The target is a LuxR C-terminal-related transcriptional regulator from Sutterellaceae.

Target sequence: MNLYSQLTEHQKKVVSLVAKGLTCSIIGERLGKSRRTIERHRGNVLRILRVDTPEELNNILAQISNGS

Starting nanobody, numbered sequentially along the chain: QVQLQESGGGLVQAGGSLRLSCAASGRTISDYSMGWFRQAPGKEREFVAAISGYSGRTKYVDSVKGRFTISRDNSKNTVYLEMNSLKPEDTAVYYCGARESFGGSRDDFSGVDYWGQGTQVTVSS

All structures and binding outcomes here are computed predictions, and none has been measured.

The first step is G104I in the binder's CDR3, where Gly104 has no steady contact with the target. The change lowers predicted affinity, so the starting design remains the reference, the best design so far. The variant has no reliable pose, and the contacts do not explain the loss.

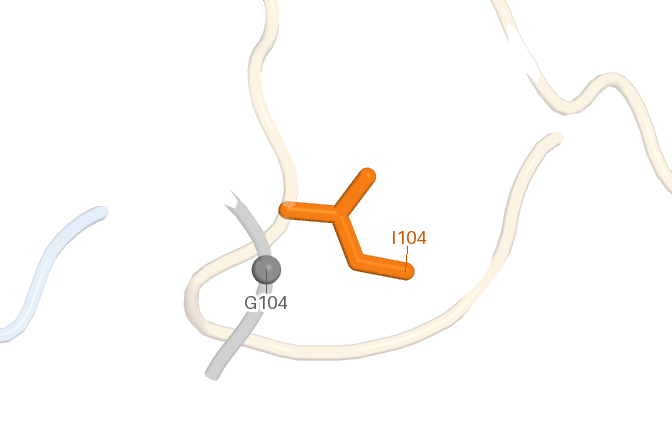
G104I, with no target residue near enough to draw; close-ups show old side chains in gray, new ones in orange and target residues in blue. Only one of the repeated predictions is pictured each time, with dashes for its possible hydrogen bonds; only those that persist from model to model count as bonds in the text.

S52N alters CDR2, where the binder's Ser52 hydrogen-bonds to Asp52 in a target loop. The replacement appears strongly detrimental to predicted binding and is dropped. No convincing pose emerges. Asparagine can also donate a hydrogen bond, but its longer side chain may not fit where the small hydroxyl does.

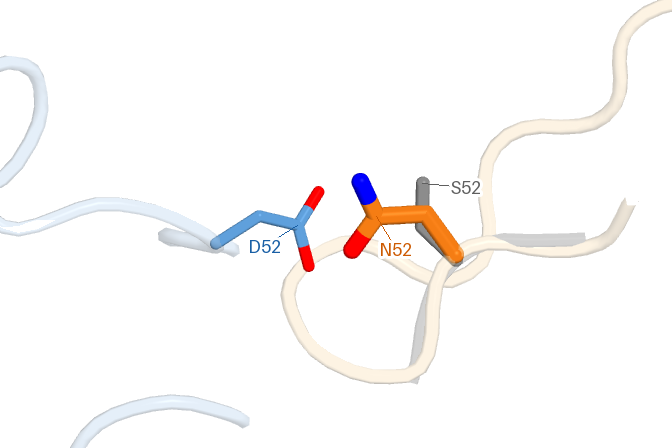
S52N laid onto the reference pose, beside target Asp52.

Next come D31N and F102Y together. Asp31 in CDR1 forms a salt bridge with target Arg47, while Phe102 in CDR3 packs against target Val18, Arg42, Leu46, Asp52, Thr53, Pro54 and Leu57. As far as predicted binding goes, the pair is about neutral, and the reference stays. Asn31 holds Arg47 through a hydrogen bond, and Tyr102 keeps every contact but Leu57. These similar contacts may account for the tie, though neither replacement is assessed alone here.

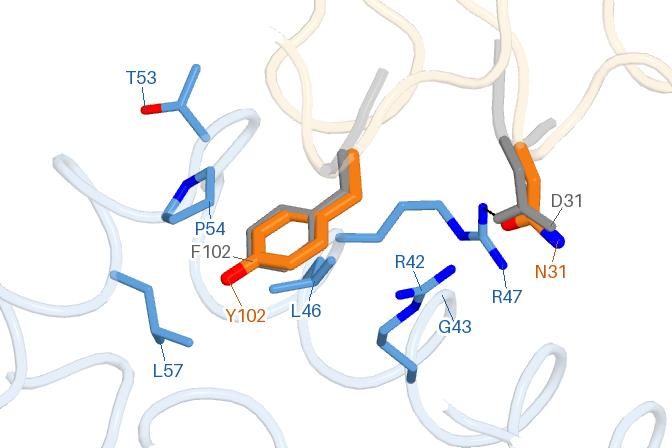
D31N and F102Y, with target residues including Arg42, Leu46, Arg47, Pro54 and Leu57.

S101D replaces a CDR3 serine that only grazes target Asp52. Computationally, this binder compares very unfavorably with the reference and is set aside. Its placement is uncertain, but a new carboxylate so near Asp52 would plausibly be repelled.

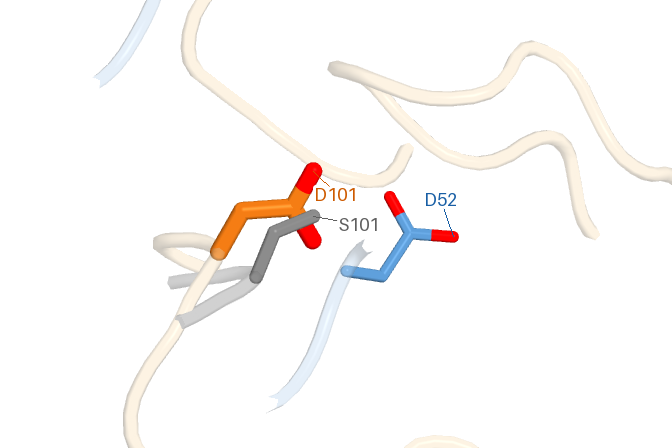
S101D beside target Asp52.

The following step combines S30N and G103S. Ser30 in CDR1 makes a backbone hydrogen bond with target Arg47, and Gly103 in CDR3 brushes target Pro54. With both replacements, the binder is expected to bind more tightly, and it becomes the reference. Asn30 keeps the backbone bond, while Ser103 has no steady target contact. Serine might restrain the loop more than glycine does, but the contacts reveal no cause, and the credit belongs to the pair.

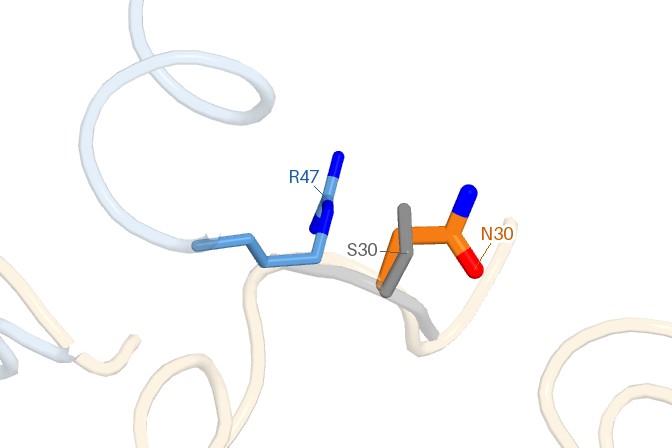
S30N beside target Arg47.

F109W enlarges a CDR3 aromatic residue that has no consistent contact with the target. The change increases predicted affinity and is carried forward. Trp109 also stays off the target, but the binder's Arg106 gains a salt bridge with target Glu56. The larger ring may act indirectly, supporting a loop shape that brings these opposite charges together.

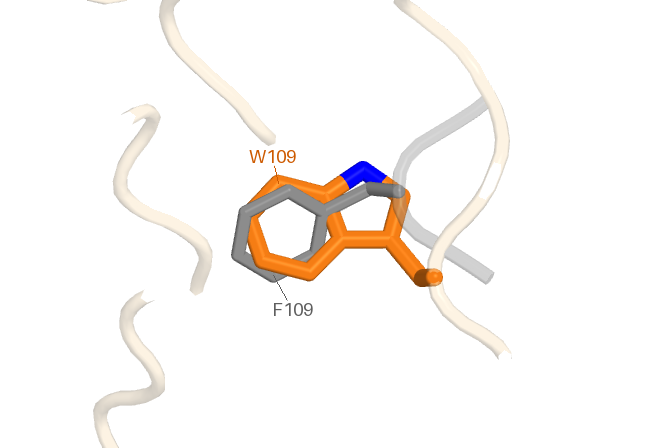
F109W, with the old binder laid onto the new pose and no target residue near enough to draw.

Y54K and S55Y change neighbors in CDR2. Tyr54 lies against target Gly43, Leu46, Arg47 and Val51 and makes a backbone hydrogen bond with Asp52. Ser55 packs against target Arg50 and hydrogen-bonds to Asp52 through both backbone and side chain. The pair appears highly detrimental to modelled binding and is discarded. No dependable pose is found. Lysine brings positive charge near Arg47, and tyrosine may crowd the serine's site, so either could be responsible.

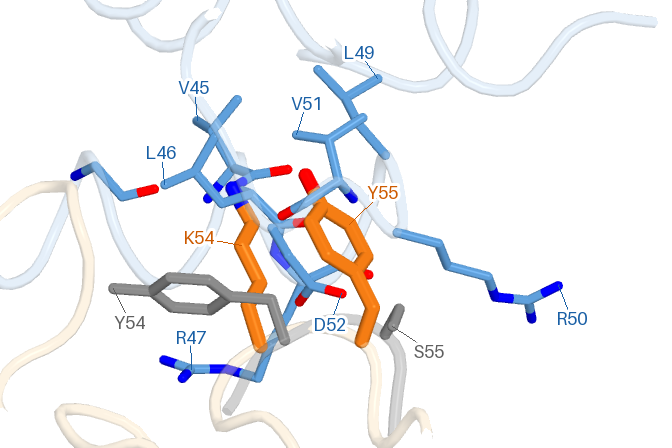
Y54K and S55Y laid onto the reference pose, with target residues including Leu46, Arg47, Arg50, Val51 and Asp52.

Y54V and S55D replace the same tyrosine on target Leu46 and Arg47 and the same serine bonded to Asp52. For predicted binding, the combination is severely detrimental, and the reference is unchanged. The model cannot place this variant with confidence. Valine probably covers too little of the ring's surface, and aspartate would face Asp52 with a like charge, but the two effects cannot be separated.

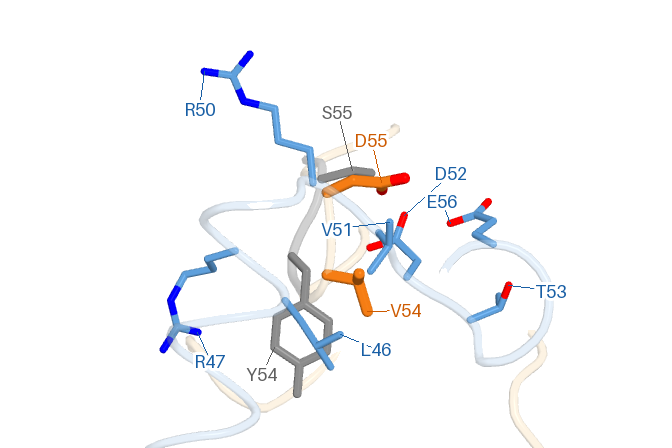
Y54V and S55D laid onto the reference pose, with target residues including Leu46, Arg47, Arg50 and Asp52.

F102I removes the CDR3 ring, which in this reference touches target Val18, Arg42, Leu46, Asp52, Thr53 and Pro54. In the computation, the variant binds far less well than the reference and is not kept. Ile102 retains four of those partners but loses Val18 and Arg42. Hydrophobic character alone seems insufficient, since the shorter, branched side chain lacks the ring's reach.

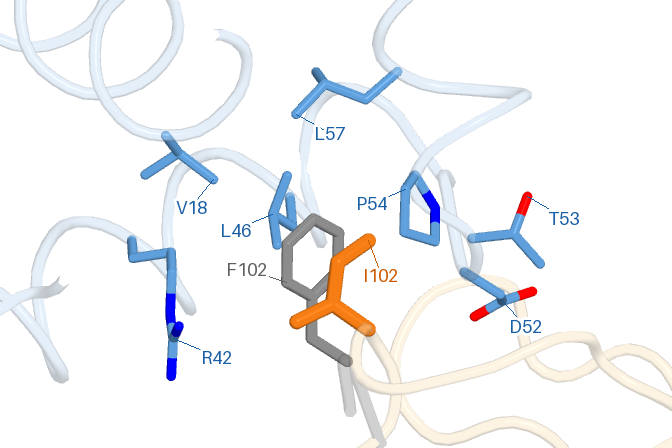
F102I among target Val18, Arg42, Leu46, Asp52, Thr53, Pro54 and Leu57.

R27K is then paired with Y54I. Arg27 in CDR1 sits near the like charge of target Arg36, and Tyr54 covers the patch around target Leu46 and Arg47. Following these replacements, the binder is predicted to bind much less tightly, so both are dropped. There is no trustworthy pose to inspect. Lysine preserves the charge at position 27, which makes the lost ring the likelier cause, though this step does not isolate it.

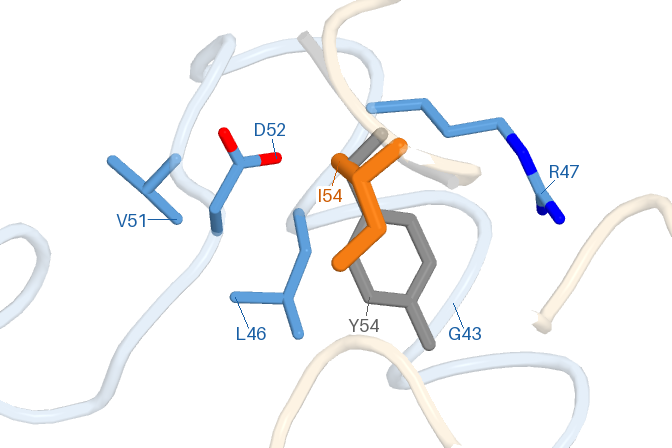
Y54I among target Gly43, Leu46, Arg47, Val51 and Asp52.

G104I returns, now in a binder carrying Asn30, Ser103 and Trp109, where Gly104 lightly touches target Thr53 and Pro54. This time it raises predicted affinity and joins the reference. Ile104 itself still only skims those residues, but the binder's Ser103 gains a backbone-to-backbone hydrogen bond with target Asp52, while Phe102 loses its contact with Arg42. Isoleucine probably helps by shaping the loop. The contrast with the first step suggests that its value depends on the surrounding replacements.

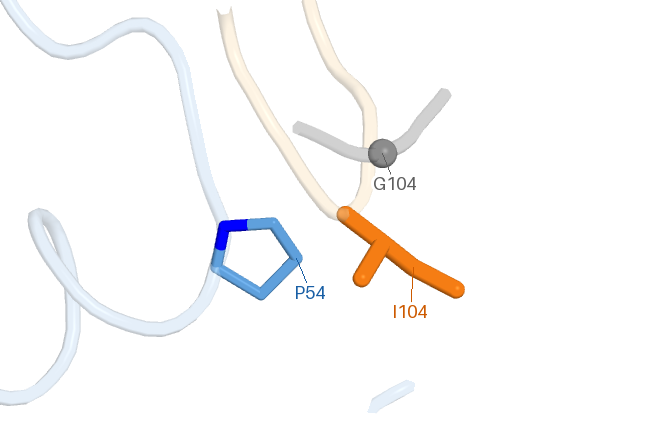
G104I beside target Pro54.

S103G restores the original glycine at the position whose backbone now bonds to that of target Asp52. The reversal appears detrimental to predicted binding, and serine stays. Gly103 makes the same hydrogen bond, so the contacts do not account for the difference. A more flexible glycine may make the bound loop shape costlier to adopt.

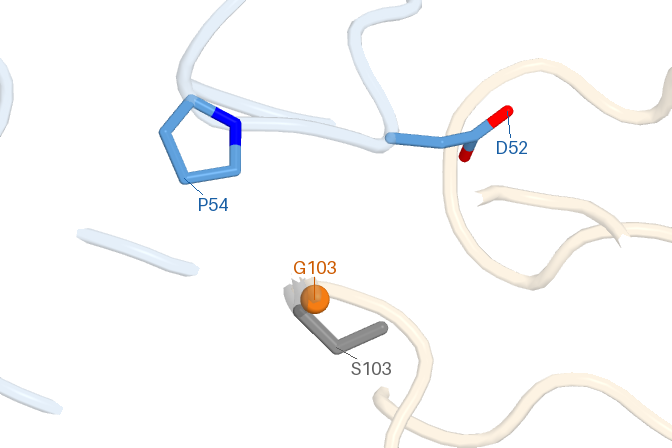
S103G near target Asp52 and Pro54.

R106Y replaces the CDR3 arginine that now forms salt bridges with both Asp52 and Glu56 of the target. As far as modelled binding goes, this is detrimental, and arginine is retained. Tyr106 rests against Asp52, and the binder's Ser101 gains a hydrogen bond to that residue. These contacts apparently do not repay the loss of a positive charge beside two carboxylates.

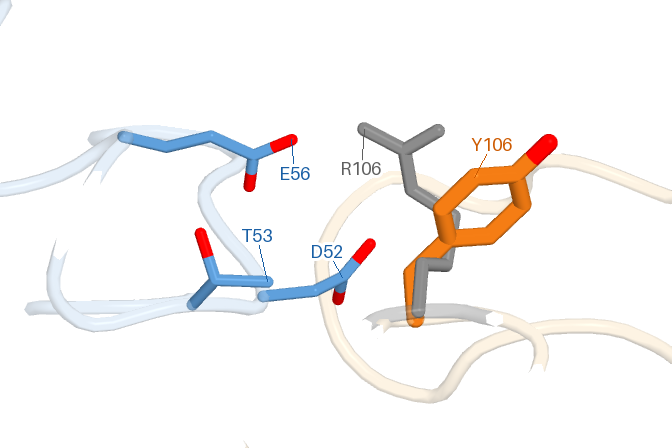
R106Y near target Asp52, Thr53 and Glu56.

F102Y, now alone, adds a hydroxyl to the ring that packs against target Val18, Leu46, Asp52, Thr53 and Pro54. The computed binding is much poorer than that of the reference, so phenylalanine stays. No credible pose results. A hydroxyl may be hard to bury in this largely nonpolar patch. Since tyrosine was tolerated alongside D31N in the starting design, any such cost seems to depend on how the loop sits.

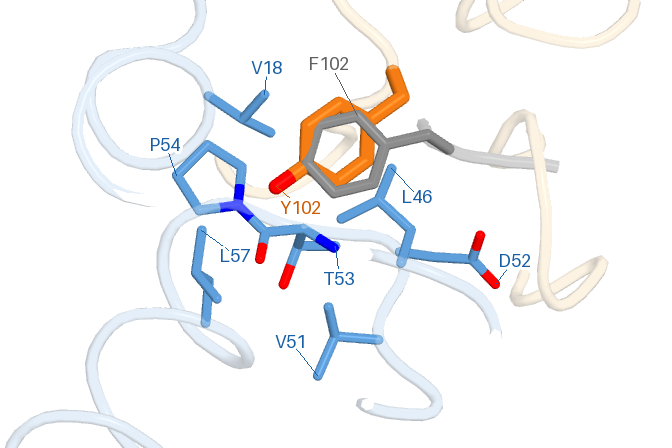
F102Y with target residues including Val18, Leu46, Asp52, Pro54 and Leu57.

D31N, also alone, removes the charge that pairs the binder's Asp31 with target Arg47. After this replacement, the binder is expected to bind far more weakly, and it is not adopted. Asn31 scarcely reaches Arg47. Elsewhere, Arg106 loses its salt bridge with target Asp52, and Phe102 gains contact with target Leu57. The Asp31 salt bridge may help position the whole binder. In the earlier pair, asparagine kept a hydrogen bond to Arg47, which could explain why it was tolerated there.

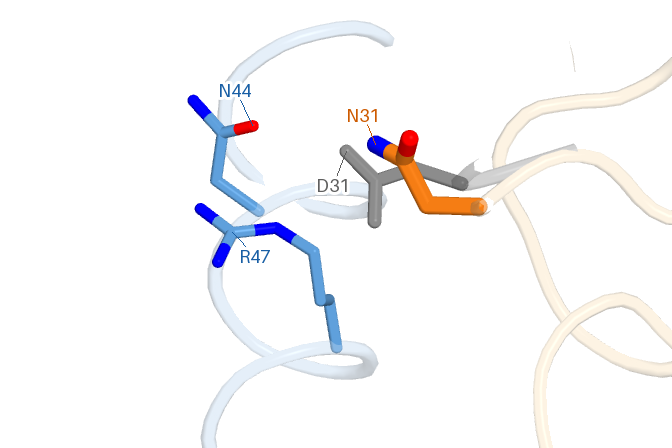
D31N near target Asn44 and Arg47, with the old binder laid onto the new pose.

D31Q and S55L together alter the salt bridge to target Arg47 and the serine that touches target Arg50 and bonds to Asp52. The combination sharply decreases predicted affinity and is rejected. The pose is unresolved. Glutamine lacks the charge and leucine lacks the hydroxyl, so either loss, or both, could underlie the result.

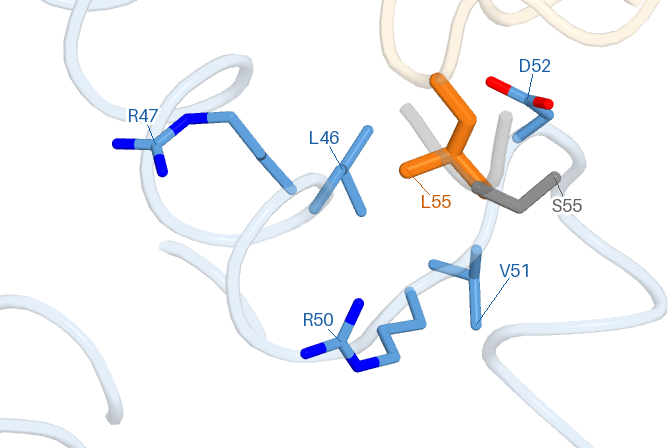
S55L among target Leu46, Arg47, Arg50, Val51 and Asp52.

S103D and R106L both fall in CDR3, where Ser103 bonds to the backbone of target Asp52 and Arg106 pairs with Asp52 and Glu56. They appear very detrimental to computed binding, and neither is kept. No firm pose is obtained. Together they remove a positive charge and add a negative one beside an acidic patch, which probably turns attraction into repulsion.

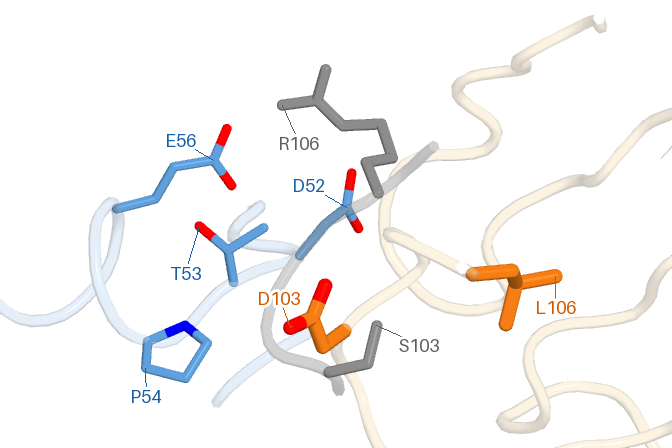
S103D and R106L near target Asp52, Thr53, Pro54 and Glu56.

Y54R replaces the CDR2 tyrosine, which contacts target Gly43, Leu46, Arg47, Val51 and Asp52. In terms of predicted binding, it is strongly detrimental, and the reference holds. The variant cannot be placed reliably. Arginine loses the aromatic face and may be repelled by Arg47. Every variant lacking Tyr54 fares much worse, and this single replacement gives the clearest evidence that the tyrosine matters.

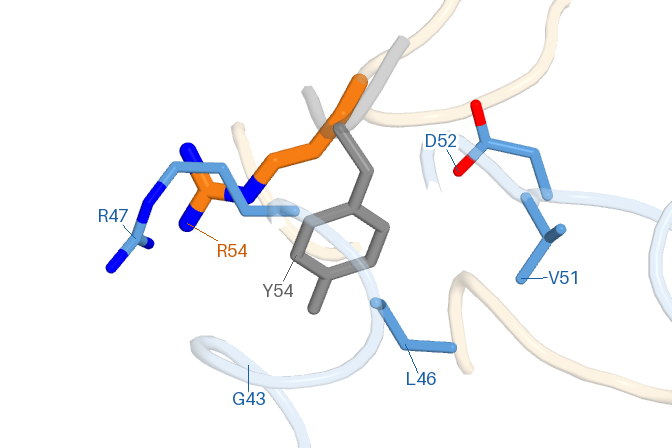
Y54R among target Gly43, Leu46, Arg47, Val51 and Asp52.

The best design overall carries S30N, G103S, G104I and F109W. It is predicted to bind far better than the starting nanobody, with moderate confidence in the modelled interface.

Final sequence: QVQLQESGGGLVQAGGSLRLSCAASGRTINDYSMGWFRQAPGKEREFVAAISGYSGRTKYVDSVKGRFTISRDNSKNTVYLEMNSLKPEDTAVYYCGARESFSISRDDWSGVDYWGQGTQVTVSS

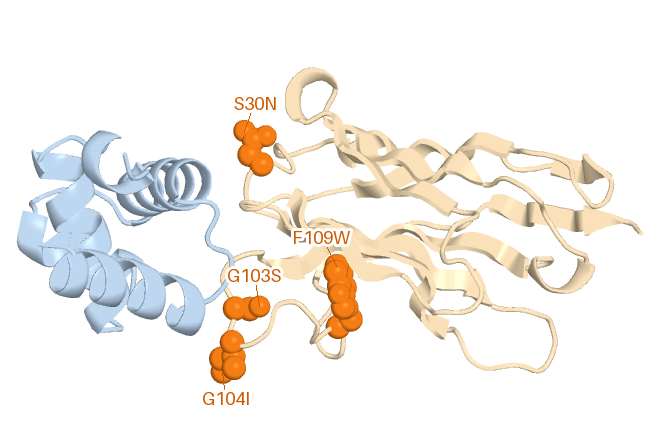
The final complex, with the target in pale blue, the binder in pale orange and side chains that differ from the start as orange spheres.

Against this target, the predictions favor a binder that surrounds Asp52 with hydrogen bonds and flanks it with aromatic rings. The binder's Ser52 and Ser55 supply small hydroxyls, and the backbone at positions 54, 55 and 103 adds further bonds. Tyr54 covers the target's helical Gly43, Leu46 and Arg47 and the nearby Val51, while Phe102 spans target Val18, Leu46, Thr53 and Pro54. Complementary charges complete the interface, with binder Asp31 facing Arg47 and binder Arg106 facing Asp52 and Glu56.

The predictions also favor Ser103, Ile104 and Trp109 together in CDR3, probably because they shape the loop, as their side chains make little contact with the target. They disfavor nonaromatic residues at binder positions 54 and 102, larger side chains at 52 and probably 55, negative charge near target Asp52, and the loss of either charged anchor. In the final setting, even tyrosine at 102 is disfavored, so a replacement tolerated in one design needs reassessing once the loop around it changes.